# Reading a helical binder against a threonine transporter

An aspartate stands out on this target's surface: it lies on a helix, right where the chain turns into a loop, and offers a negative charge to anything that docks beside it. The target is a threonine transporter from Bacteroidota, and the chain shown may be only one domain of it. The binder is a small protein of three helices.

Target sequence: MNNYIIHPFNNKIETGLRILSVLNATYPKSYDLQSIVYLDYLTVHSGDFDFKMISLHPSVQNRKGELLIRREMILSSIDLFIEKGLIEKLYTDQGIEYIASDQSTTFLDTLSEEYLLNLQTRSIWVNEYLENLNSKTLKEIMMDFIKNGNSNLDII

Starting binder sequence: QEERAERSSGDSPAARAVRARLRALFRQLYRAVAREDREARSAVIEELIDVLSEGLREFPDDPALRRRAERLRRLAALLERQ

In silico complex, binder last:
């Protein structure tokens, strides 16, 4: 009973599935924690970035606060998925990065066809959004978005 | 136990290569779906069928290959209704 109230949209498992899906879609790329936080933000709030997309989570006014809260859940989810052998930690010249493991496809195959299709096509949309940024980085886009909010996109 | 005696069929370089090809092809399938590219979708499904058929001929008891084949059948049926 109380568990349903505590974790409506951001439980550790659902968060880990979204992250694993994006890591699968971008394979063999690896990402540091902050980049994963931004990728998941793009995943759950995709409607804020493309009006053709329907967001997975409701919009939140305090975007900076939301990212700080989500960072803790995301790290917890990554640690769980590393423990399960689904995500691997890499020690790179740029620091700690994360990548989907070889076993991740076996796990994703346990999901229903509709759920997996929806998850993977959204993660592909995220990857293609990144590829179309040209001269800007993910971090630059997200920093601008957090500072300016949706109201800046509506005002000239 | 007994599945560990079958480990060589599942862990061989050839079996790993088939599974890697399948991983890449499924990613291409989801890309074709996301782009609404039906021609690419059909082409990738045909290649998936070929790779899975060959893989299951070589490794008929590989549970990962069996799951991927079942996944493909269900995904293809779902996509045909759309």
């Amino acid at each position: 009973m109380n568990n349903y109230i505590i974790h409506p949209f951001n439980n550790k498992i659902e968060t880990g599935l979204r992250i694993l899906s994006v890591l699968n879609a971008t394979y063999p790329k690896s990402y540091d924690l902050q980049s994963i936080v931004y990728l998941d933000y793009l995943t759950v709030h995709s409607g804020d970035f493309d009006f053709k997309m329907i967001s997975l989570h409701p919009s939140v006014q305090n975007r900076k606060g939301e990212l700080l809260i989500r960072r803790e859940m995301i790290l917890s989810s990554i640690d769980l998925f590393i423990e399960k052998g689904l995500i691997e930690k890499l020690y790179t010249d740029q620091g700690i990065e994360y990548i989907a493991s070889d076993q991740s496809t076996t796990f994703l195959d346990t999901l229903s066809e509709e759920y997996l299709l929806n998850l993977q096509t959204r993660s592909i949309w995220v990857n293609e959004y990144l590829e179309n940024l040209n001269s800007k980085t993910l971090k630059e886009i997200m920093m601008d978005f957090i500072k300016n909010g949706n109201s800046n996109l509506d005002i000239i | 136990q007994e599945e560990r005696a079958e480990r060589s069929s599942g862990d061989s370089p050839a079996a790993r290569a088939v599974r890697a090809r399948l991983r890449a092809l499924f990613r291409q399938l989801y890309r074709a779906v996301a782009r609404e590219d039906r021609e690419a979708r059909s082409a990738v499904i045909e290649e998936l069928i070929d790779v899975l058929s060959e893989g299951l001929r070589e490794f008929p008891d590989d549970p990962a290959l069996r799951r991927r084949a079942e996944r493909l059948r269900r995904l293809a049926a779902l996509l045909e209704r759309q």

That aspartate is target Asp109. Around it lie Thr105, Thr106 and Glu113, with Leu117, Thr121, Ile124 and Glu128 further along, and Asn24 and Tyr27 to one side. The starting binder meets this surface with its first and third helices, using many arginines and a few greasy side chains. Every structure and every verdict below comes from computational prediction; nothing has been measured in a laboratory. Each trial alters the best design so far, called the running best.

## Asp109 and the third helix

Would a double mutation, asparagine in place of Arg71 and glycine in place of Leu79, help or hurt the interaction with the target? Both residues are on the binder's third helix. Arg71 forms salt bridges with target Asp109 and Glu113, hydrogen-bonds to the backbone of Asp109 and Leu111, and packs against Leu116. Leu79 only grazes Leu117.

Hurt, and badly: predicted binding is far worse, and the running best stays as it is. The model no longer settles on a dependable pose, so the new contacts can't be read. Asparagine has no charge to offer the two acids, and glycine removes a greasy side chain and tends to loosen a helix. Either could be responsible, and the trial can't separate them.

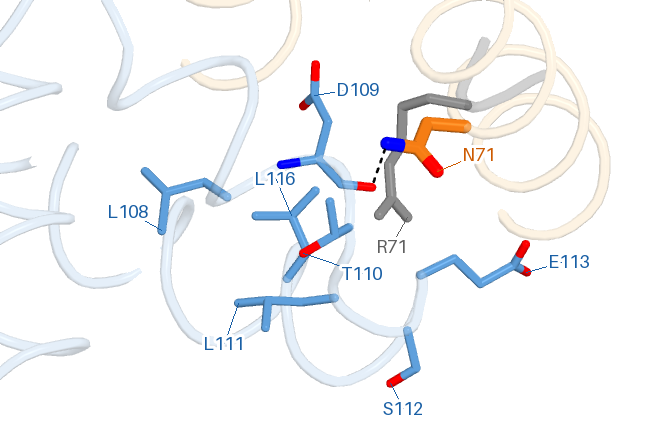
Asparagine in place of binder Arg71, near target Asp109, Leu111 and Glu113, with the old side chain gray, the new one orange and the target's residues blue. Each close-up shows one of several predicted models, with close polar atoms joined by dashes; a bond that most other predictions lack is treated as absent in the text.

I'm deciding whether to order the variant with asparagine in place of Arg67. Does it bind the target better or worse than the running best? Arg67 is also on the third helix, at the edge of the interface, where it has only slight contact with target Thr106.

Neither; predicted binding is about the same, and the running best is kept. Asn67 has no lasting contact with the target. The likely reason is that the arginine was contributing little here, so a shorter side chain gives up little.

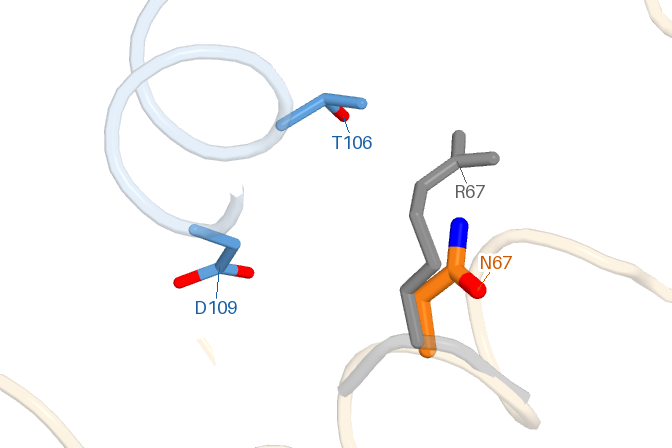
Asparagine in place of binder Arg67, near target Thr106 and Asp109.

## Glu128 and the hydrophobic stretch beside it

I hope you don't mind my asking, but does histidine in place of Arg35 reduce how well the binder holds onto the target? Arg35 is on the first helix, where it forms a salt bridge with target Glu128.

No, the predicted hold becomes firmer, and the histidine variant becomes the running best. His35 hydrogen-bonds to Glu128 and also packs against it. Arg31, one helical turn earlier, already pairs with the same glutamate, so a second full positive charge may be more than this spot needs. That is an inference; what the model shows is a polar ring doing the job of a long charged chain.

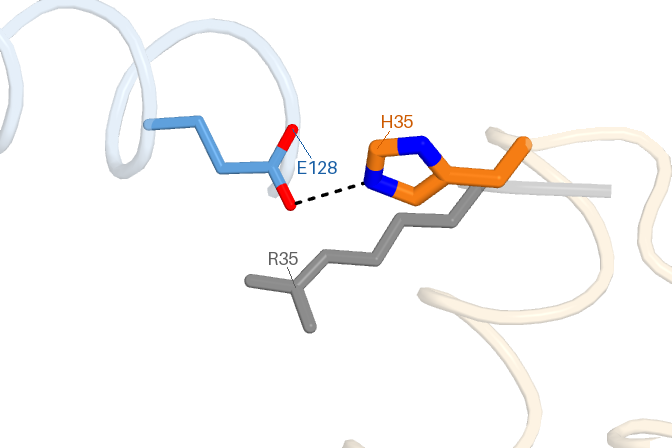
Histidine in place of binder Arg35, near target Glu128.

I would appreciate it if you could let me know whether leucine in place of Ala34 tends to improve or spoil binding to the target. Ala34 is on the first helix, facing the target, and its small methyl group packs against Thr121.

It tends to improve it, and by a large margin in the prediction, so Leu34 joins His35 in the running best. The leucine packs against Ile124 and Trp125. The probable reason is simple: a larger greasy side chain covers more of a greasy surface than alanine can. Nearby, Arg27 now packs against target Tyr27 and Ile124, and Tyr30 against Thr121, while Leu75 loses its packing on Glu113.

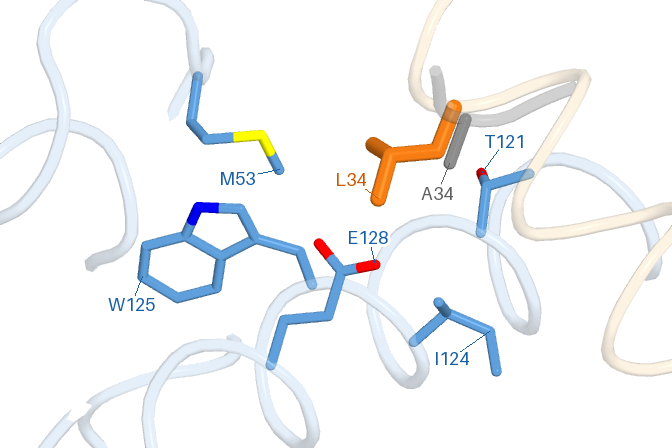
Leucine in place of binder Ala34, near target Thr121, Ile124 and Trp125.

## Thr105, Thr106 and Asp109

Would isoleucine in place of Ala64 help or hurt the interaction with the target? Ala64 is near the start of the third helix and has no lasting contact with the target.

Neither, really: predicted binding is about the same, and the running best does not change. Ile64 just reaches Thr106. A greasy side chain that finds only the edge of a threonine has little to bury itself in, which probably explains the flat result.

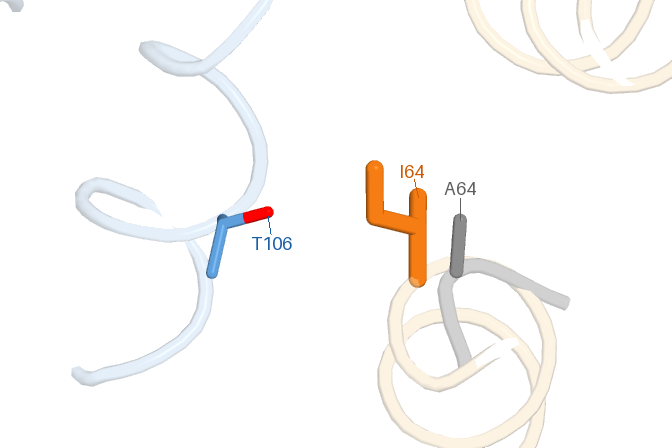
Isoleucine in place of binder Ala64, near target Thr106.

I'm deciding whether to order the variant with glutamine in place of Arg68. Does it bind the target better or worse than the running best? Arg68, on the third helix, forms a salt bridge with target Asp109 and packs against Thr105.

Worse; predicted binding drops, and Arg68 is retained. Gln68 still hydrogen-bonds to Asp109 but no longer packs on Thr105, and Arg71 loses its salt bridge with Glu113. Glutamine is polar but uncharged, so the likely cost is the attraction between opposite charges.

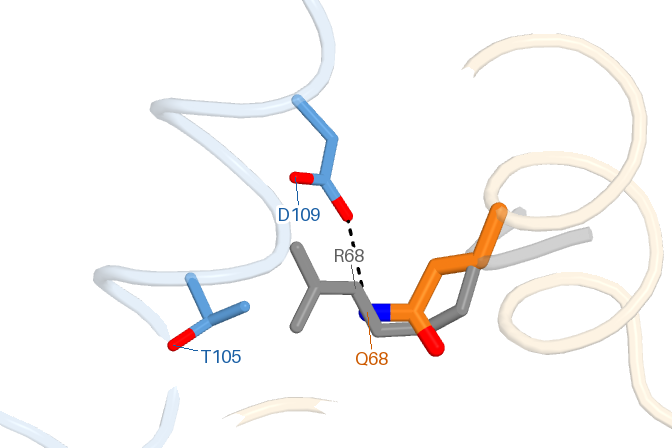
Glutamine in place of binder Arg68, near target Thr105 and Asp109.

I hope you don't mind my asking, but does a double mutation, glycine in place of Val33 and glutamate in place of Arg68, reduce how well the binder holds onto the target? Val33 is on the first helix and packs against target Leu117 and Thr121. Arg68 pairs with Asp109 and packs against Thr105, as before.

Yes, the predicted hold is greatly reduced, and the running best stands. No trustworthy pose emerges, so there are no new contacts to describe. Glutamate would set a negative charge against Asp109, and glycine would strip away a greasy contact. Both are plausible causes, and they can't be told apart here.

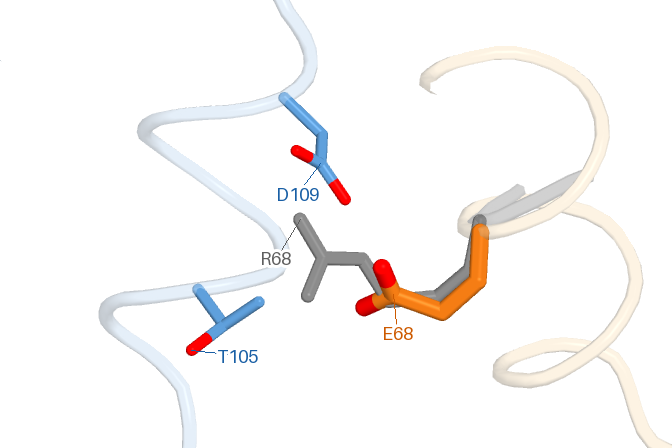
Glutamate in place of binder Arg68, laid onto the earlier design's pose, near target Thr105 and Asp109.

## From the binder's leading loop to Asn24 and Tyr27

I would appreciate it if you could let me know whether asparagine in place of Asp11 tends to improve or spoil binding to the target. Asp11 is in the loop before the first helix and has no lasting contact with the target.

It seems to do neither: predicted binding is about the same, and the running best carries on unaltered. Asn11 doesn't make lasting contact either. Removing a charge this far from the interface probably leaves the target little to notice.

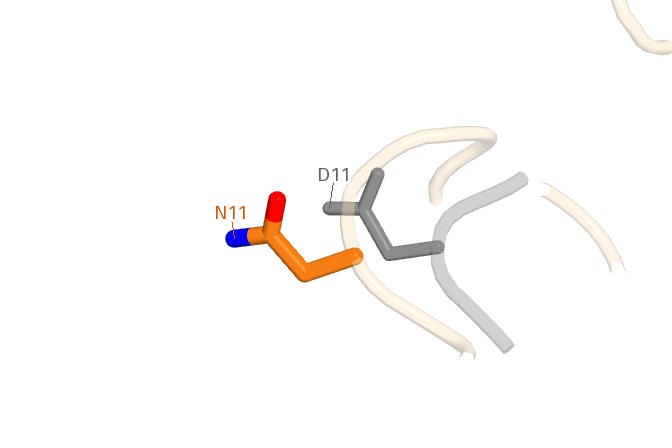
Asparagine in place of binder Asp11, with no target residue close enough to be drawn.

Would asparagine in place of Arg27 help or hurt the interaction with the target? Arg27 of the binder is on the first helix. It hydrogen-bonds to the backbone of target Asn24 and Tyr27, and packs against Tyr27 and Ile124.

Help, according to the prediction, and Asn27 enters the running best. The shorter side chain keeps its hydrogen bond to the backbone of Asn24 and its packing on Ile124, but gives up Tyr27. Meanwhile the binder's Arg23 packs against Asn24 and hydrogen-bonds to Ser104 and the backbone of Ser101. Arg27 had no acidic partner, so perhaps its charge was of little use, and a compact polar residue suits the spot better.

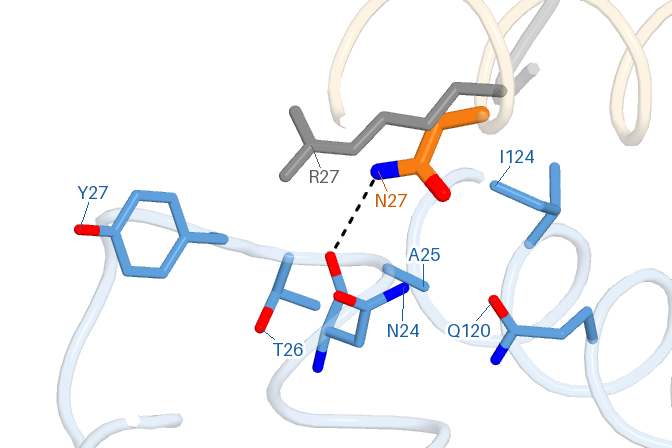
Asparagine in place of binder Arg27, near target Asn24, Tyr27 and Ile124.

I'm deciding whether to order the variant with serine in place of Arg67. Does it bind the target better or worse than the running best? In the current model Arg67 packs against target Thr106, at the rim of the third helix's contact.

Neither, it's about the same in the prediction, and Arg67 remains. Ser67 hydrogen-bonds to Asp109 instead, while Arg23 loses its hydrogen bond to Ser104. One modest contact seems to have been exchanged for another, with no clear net effect.

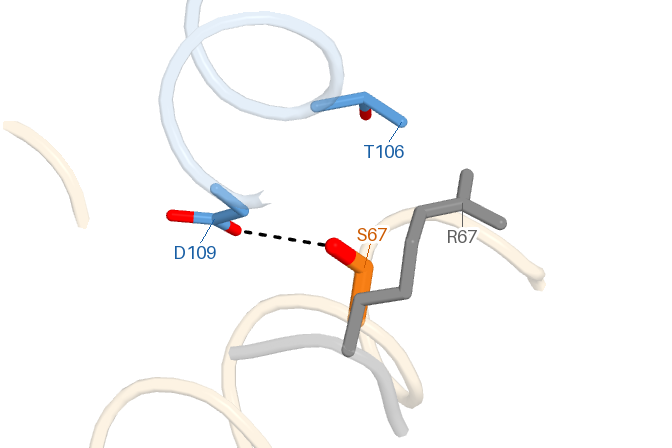
Serine in place of binder Arg67, near target Thr106 and Asp109.

I hope you don't mind my asking, but does aspartate in place of Gln28 reduce how well the binder holds onto the target? Gln28 is on the first helix, next to Asn27, but has no lasting contact with the target.

Yes, the predicted hold is much reduced, and the running best keeps its glutamine. Asp28 doesn't touch the target steadily either, yet the binder now sits in a different pose. The contacts don't explain why. The trial does show that a residue away from the interface can matter a great deal.

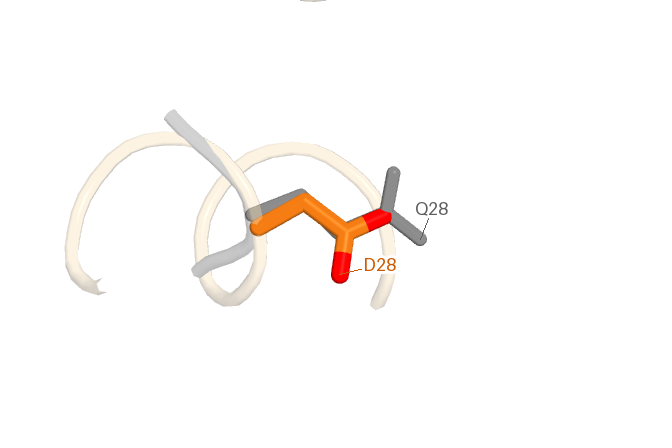
Aspartate in place of binder Gln28, with the old binder laid onto the new pose and no target residue close enough to be drawn.

## Asp109 and Glu113, with Asn24 across the way

I would appreciate it if you could let me know whether a double mutation, isoleucine in place of Arg68 and glutamine in place of Leu78, tends to improve or spoil binding to the target. Arg68 holds Asp109 by a salt bridge and packs against Thr105. Leu78, further along the third helix, packs against Glu113.

It tends to spoil it, the model predicts, and the running best is left alone. Ile68 merely brushes Asp109, while Gln78 packs against Glu113 and Leu117. Arg71 also loses its hydrogen bonds to the backbone of Asp109 and Leu111. A greasy side chain can't answer an aspartate's charge, which makes Ile68 the likelier culprit, though the pairing leaves that unproven.

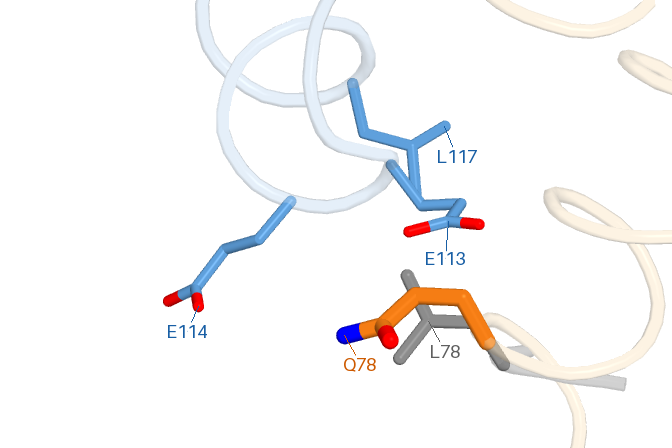
Glutamine in place of binder Leu78, near target Glu113, Glu114 and Leu117.

Would a double mutation, lysine in place of Arg23 and alanine in place of Arg68, help or hurt the interaction with the target? Arg23, on the first helix, hydrogen-bonds to target Asn24, Ser104 and the backbone of Ser101, and packs against Tyr27 and Thr105. Arg68 has its usual salt bridge with Asp109.

Hurt, severely: predicted binding is far worse, and the running best is unchanged. Lys23 keeps Asn24 and Tyr27 but loses Ser101, Ser104 and Thr105. Ala68 scarcely meets Asp109. Lysine keeps the positive charge but has fewer groups for hydrogen bonding than arginine, and alanine has no charge at all. How the damage divides between them is unknown.

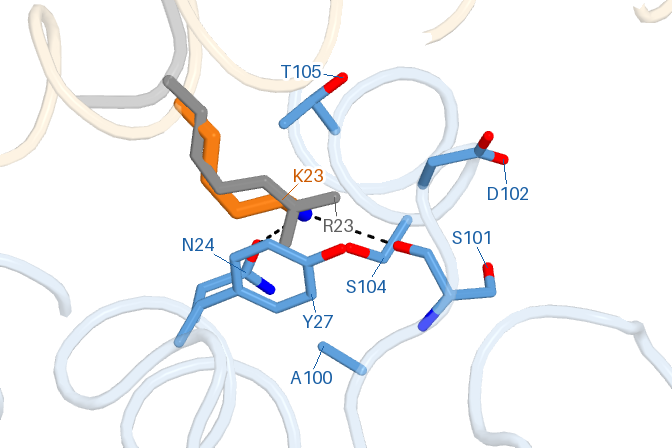
Lysine in place of binder Arg23, near target Asn24, Tyr27, Ser101 and Ser104.

I'm deciding whether to order the variant with glutamine in place of Arg68, now that the binder carries Asn27. Does it bind the target better or worse than the running best? The arginine still pairs with Asp109 and packs against Thr105.

Worse; predicted binding drops, as it did before Asn27 was present, and Arg68 stays. This time Gln68 makes only faint contact with Thr105 and Asp109, and Arg71 again loses its salt bridge with Glu113. The same inference holds: an uncharged side chain is a weak substitute opposite Asp109.

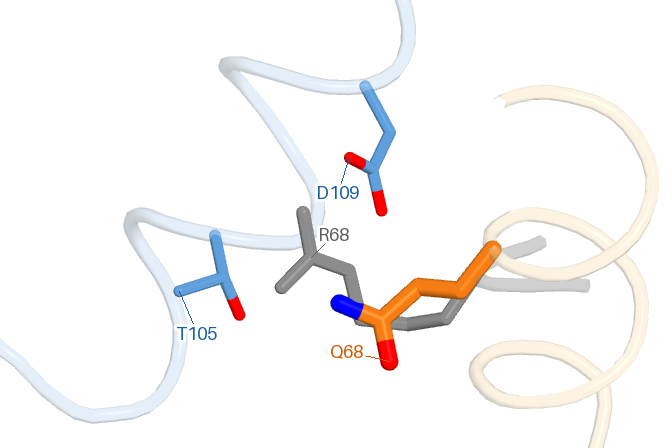
Glutamine in place of binder Arg68 in the design carrying Asn27, near target Thr105 and Asp109.

I hope you don't mind my asking, but does leucine in place of Arg67 reduce how well the binder holds onto the target? Arg67 packs against target Thr106.

No, the predicted hold is unaffected, and the running best is retained. Leu67 lightly touches Thr106 and Asp109, and Arg23 stops packing on Asn24. This rim position probably contributes too little for a change from charged to greasy to register.

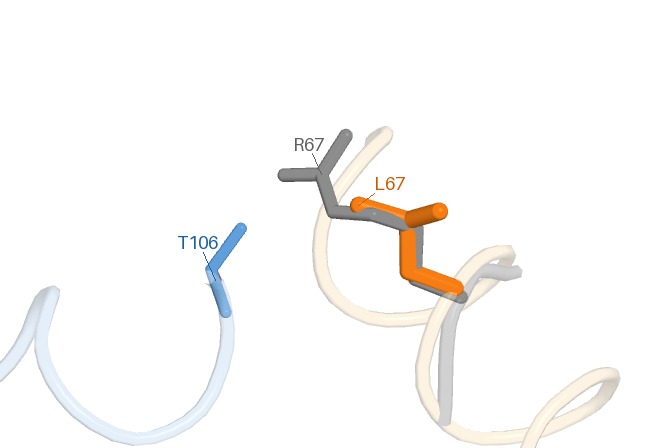
Leucine in place of binder Arg67, near target Thr106.

I would appreciate it if you could let me know whether a double mutation, aspartate in place of Glu6 and threonine in place of Arg71, tends to improve or spoil binding to the target. Glu6 is in the leading loop, without lasting contact. Arg71 forms salt bridges with Asp109 and Glu113, hydrogen-bonds to the backbone of Asp109 and Leu111, and packs against Leu116.

It tends to improve it, in the prediction, and both changes enter the running best. Thr71 hydrogen-bonds to Asp109 and packs against it, giving up the rest. Arg74 now hydrogen-bonds to the backbone of Asp109, and Leu78 packs against Glu114. Perhaps a smaller residue at 71 leaves room for Arg74, but the contacts don't settle it. Asp6 touches nothing steadily, though its share in the gain hasn't been tested separately.

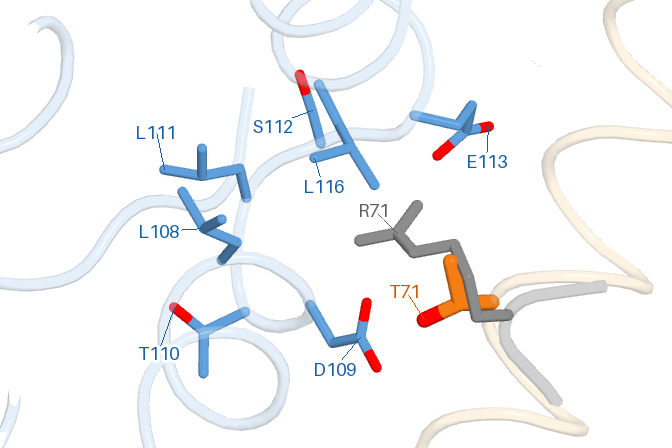
Threonine in place of binder Arg71, near target Asp109, Leu111, Glu113 and Leu116.

Would asparagine in place of Arg68 help or hurt the interaction with the target? With Thr71 alongside, Arg68 still forms its salt bridge with Asp109 and packs against Thr105.

Hurt, and heavily: predicted binding is far worse, and the running best holds its place. The model finds no reliable pose, so the asparagine's contacts are unknown. Asparagine is both uncharged and shorter than arginine, so it is probably poorly equipped to replace the salt bridge.

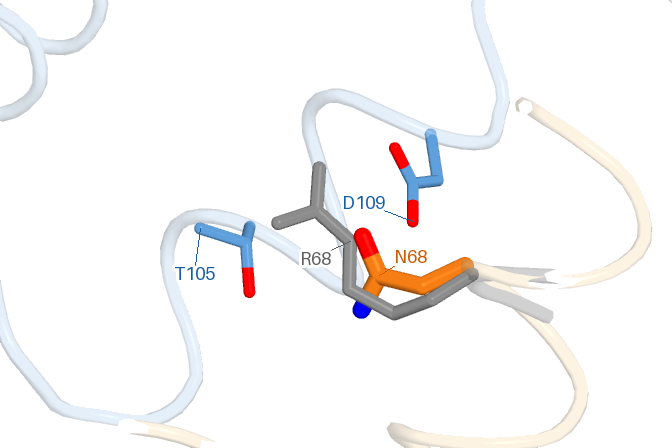
Asparagine in place of binder Arg68, laid onto the earlier design's pose, near target Thr105 and Asp109.

I'm deciding whether to order the variant with alanine in place of Arg67. Does it bind the target better or worse than the running best? Arg67 now packs against target Thr106 and Asp109.

Neither, it's about the same by prediction, and the running best keeps its arginine. Ala67 still packs against Asp109. Arg19 gains a salt bridge with Asp102, while Arg74 loses its hydrogen bond to the backbone of Asp109. Even a minimal side chain appears sufficient at this rim.

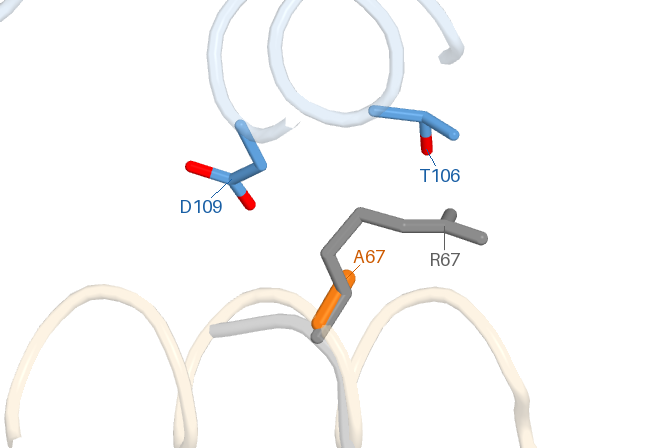
Alanine in place of binder Arg67, near target Thr106 and Asp109.

## The whole interface

The best design overall is the one carrying Asp6, Asn27, Leu34, His35 and Thr71. Its binding is predicted to be far better than the starting design's, with a confident modelled interface.

Final binder sequence: QEERADRSSGDSPAARAVRARLRALFNQLYRAVLHEDREARSAVIEELIDVLSEGLREFPDDPALRRRAETLRRLAALLERQ

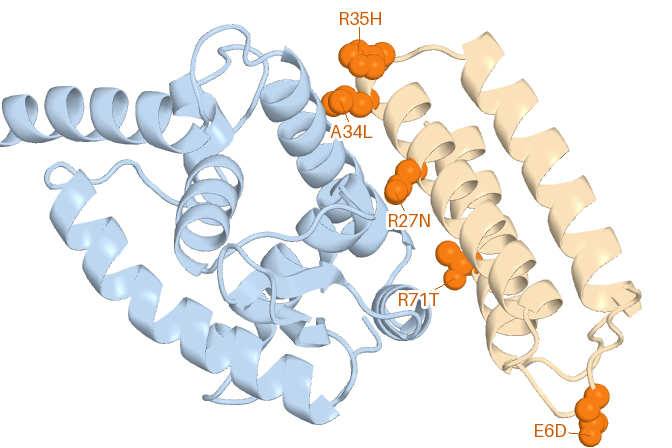
The whole final complex, with the target pale blue, the binder pale orange and the side chains that differ from the start shown as orange spheres.

What does this target want from a binder? Above all, the predictions favor an arginine at position 68, facing Asp109. Glutamine is worse there in two backgrounds and asparagine far worse, while glutamate, isoleucine and alanine appear only in losing pairs. Neutral, greasy or acidic replacements are best avoided.

On the first helix, the predictions favor a large greasy side chain at 34, against Ile124 and Trp125, and histidine at 35, beside Glu128. A compact polar residue suits 27, near Asn24. Arginine at 23 and valine at 33 look worth keeping, but their replacements were tried only alongside changes at 68. Gln28 should also stay: aspartate there is predicted to be very costly, even without touching the target.

At 71, threonine does well together with Asp6, while asparagine does badly together with Gly79, so that position remains partly open. Leu78 is similarly uncertain, since glutamine was tested only beside Ile68. Position 67 tolerates asparagine, serine, leucine and alanine, and the single changes tried at 11 and 64 make little difference. These places are better used for other needs than for seeking tighter binding.

The broader lesson is that charge pays when it has a partner. This target's acids favor a well-placed arginine, but the predictions don't favor arginine everywhere: where the surface turns greasy, or another residue already serves the acid, a smaller, flatter or greasier side chain can do better.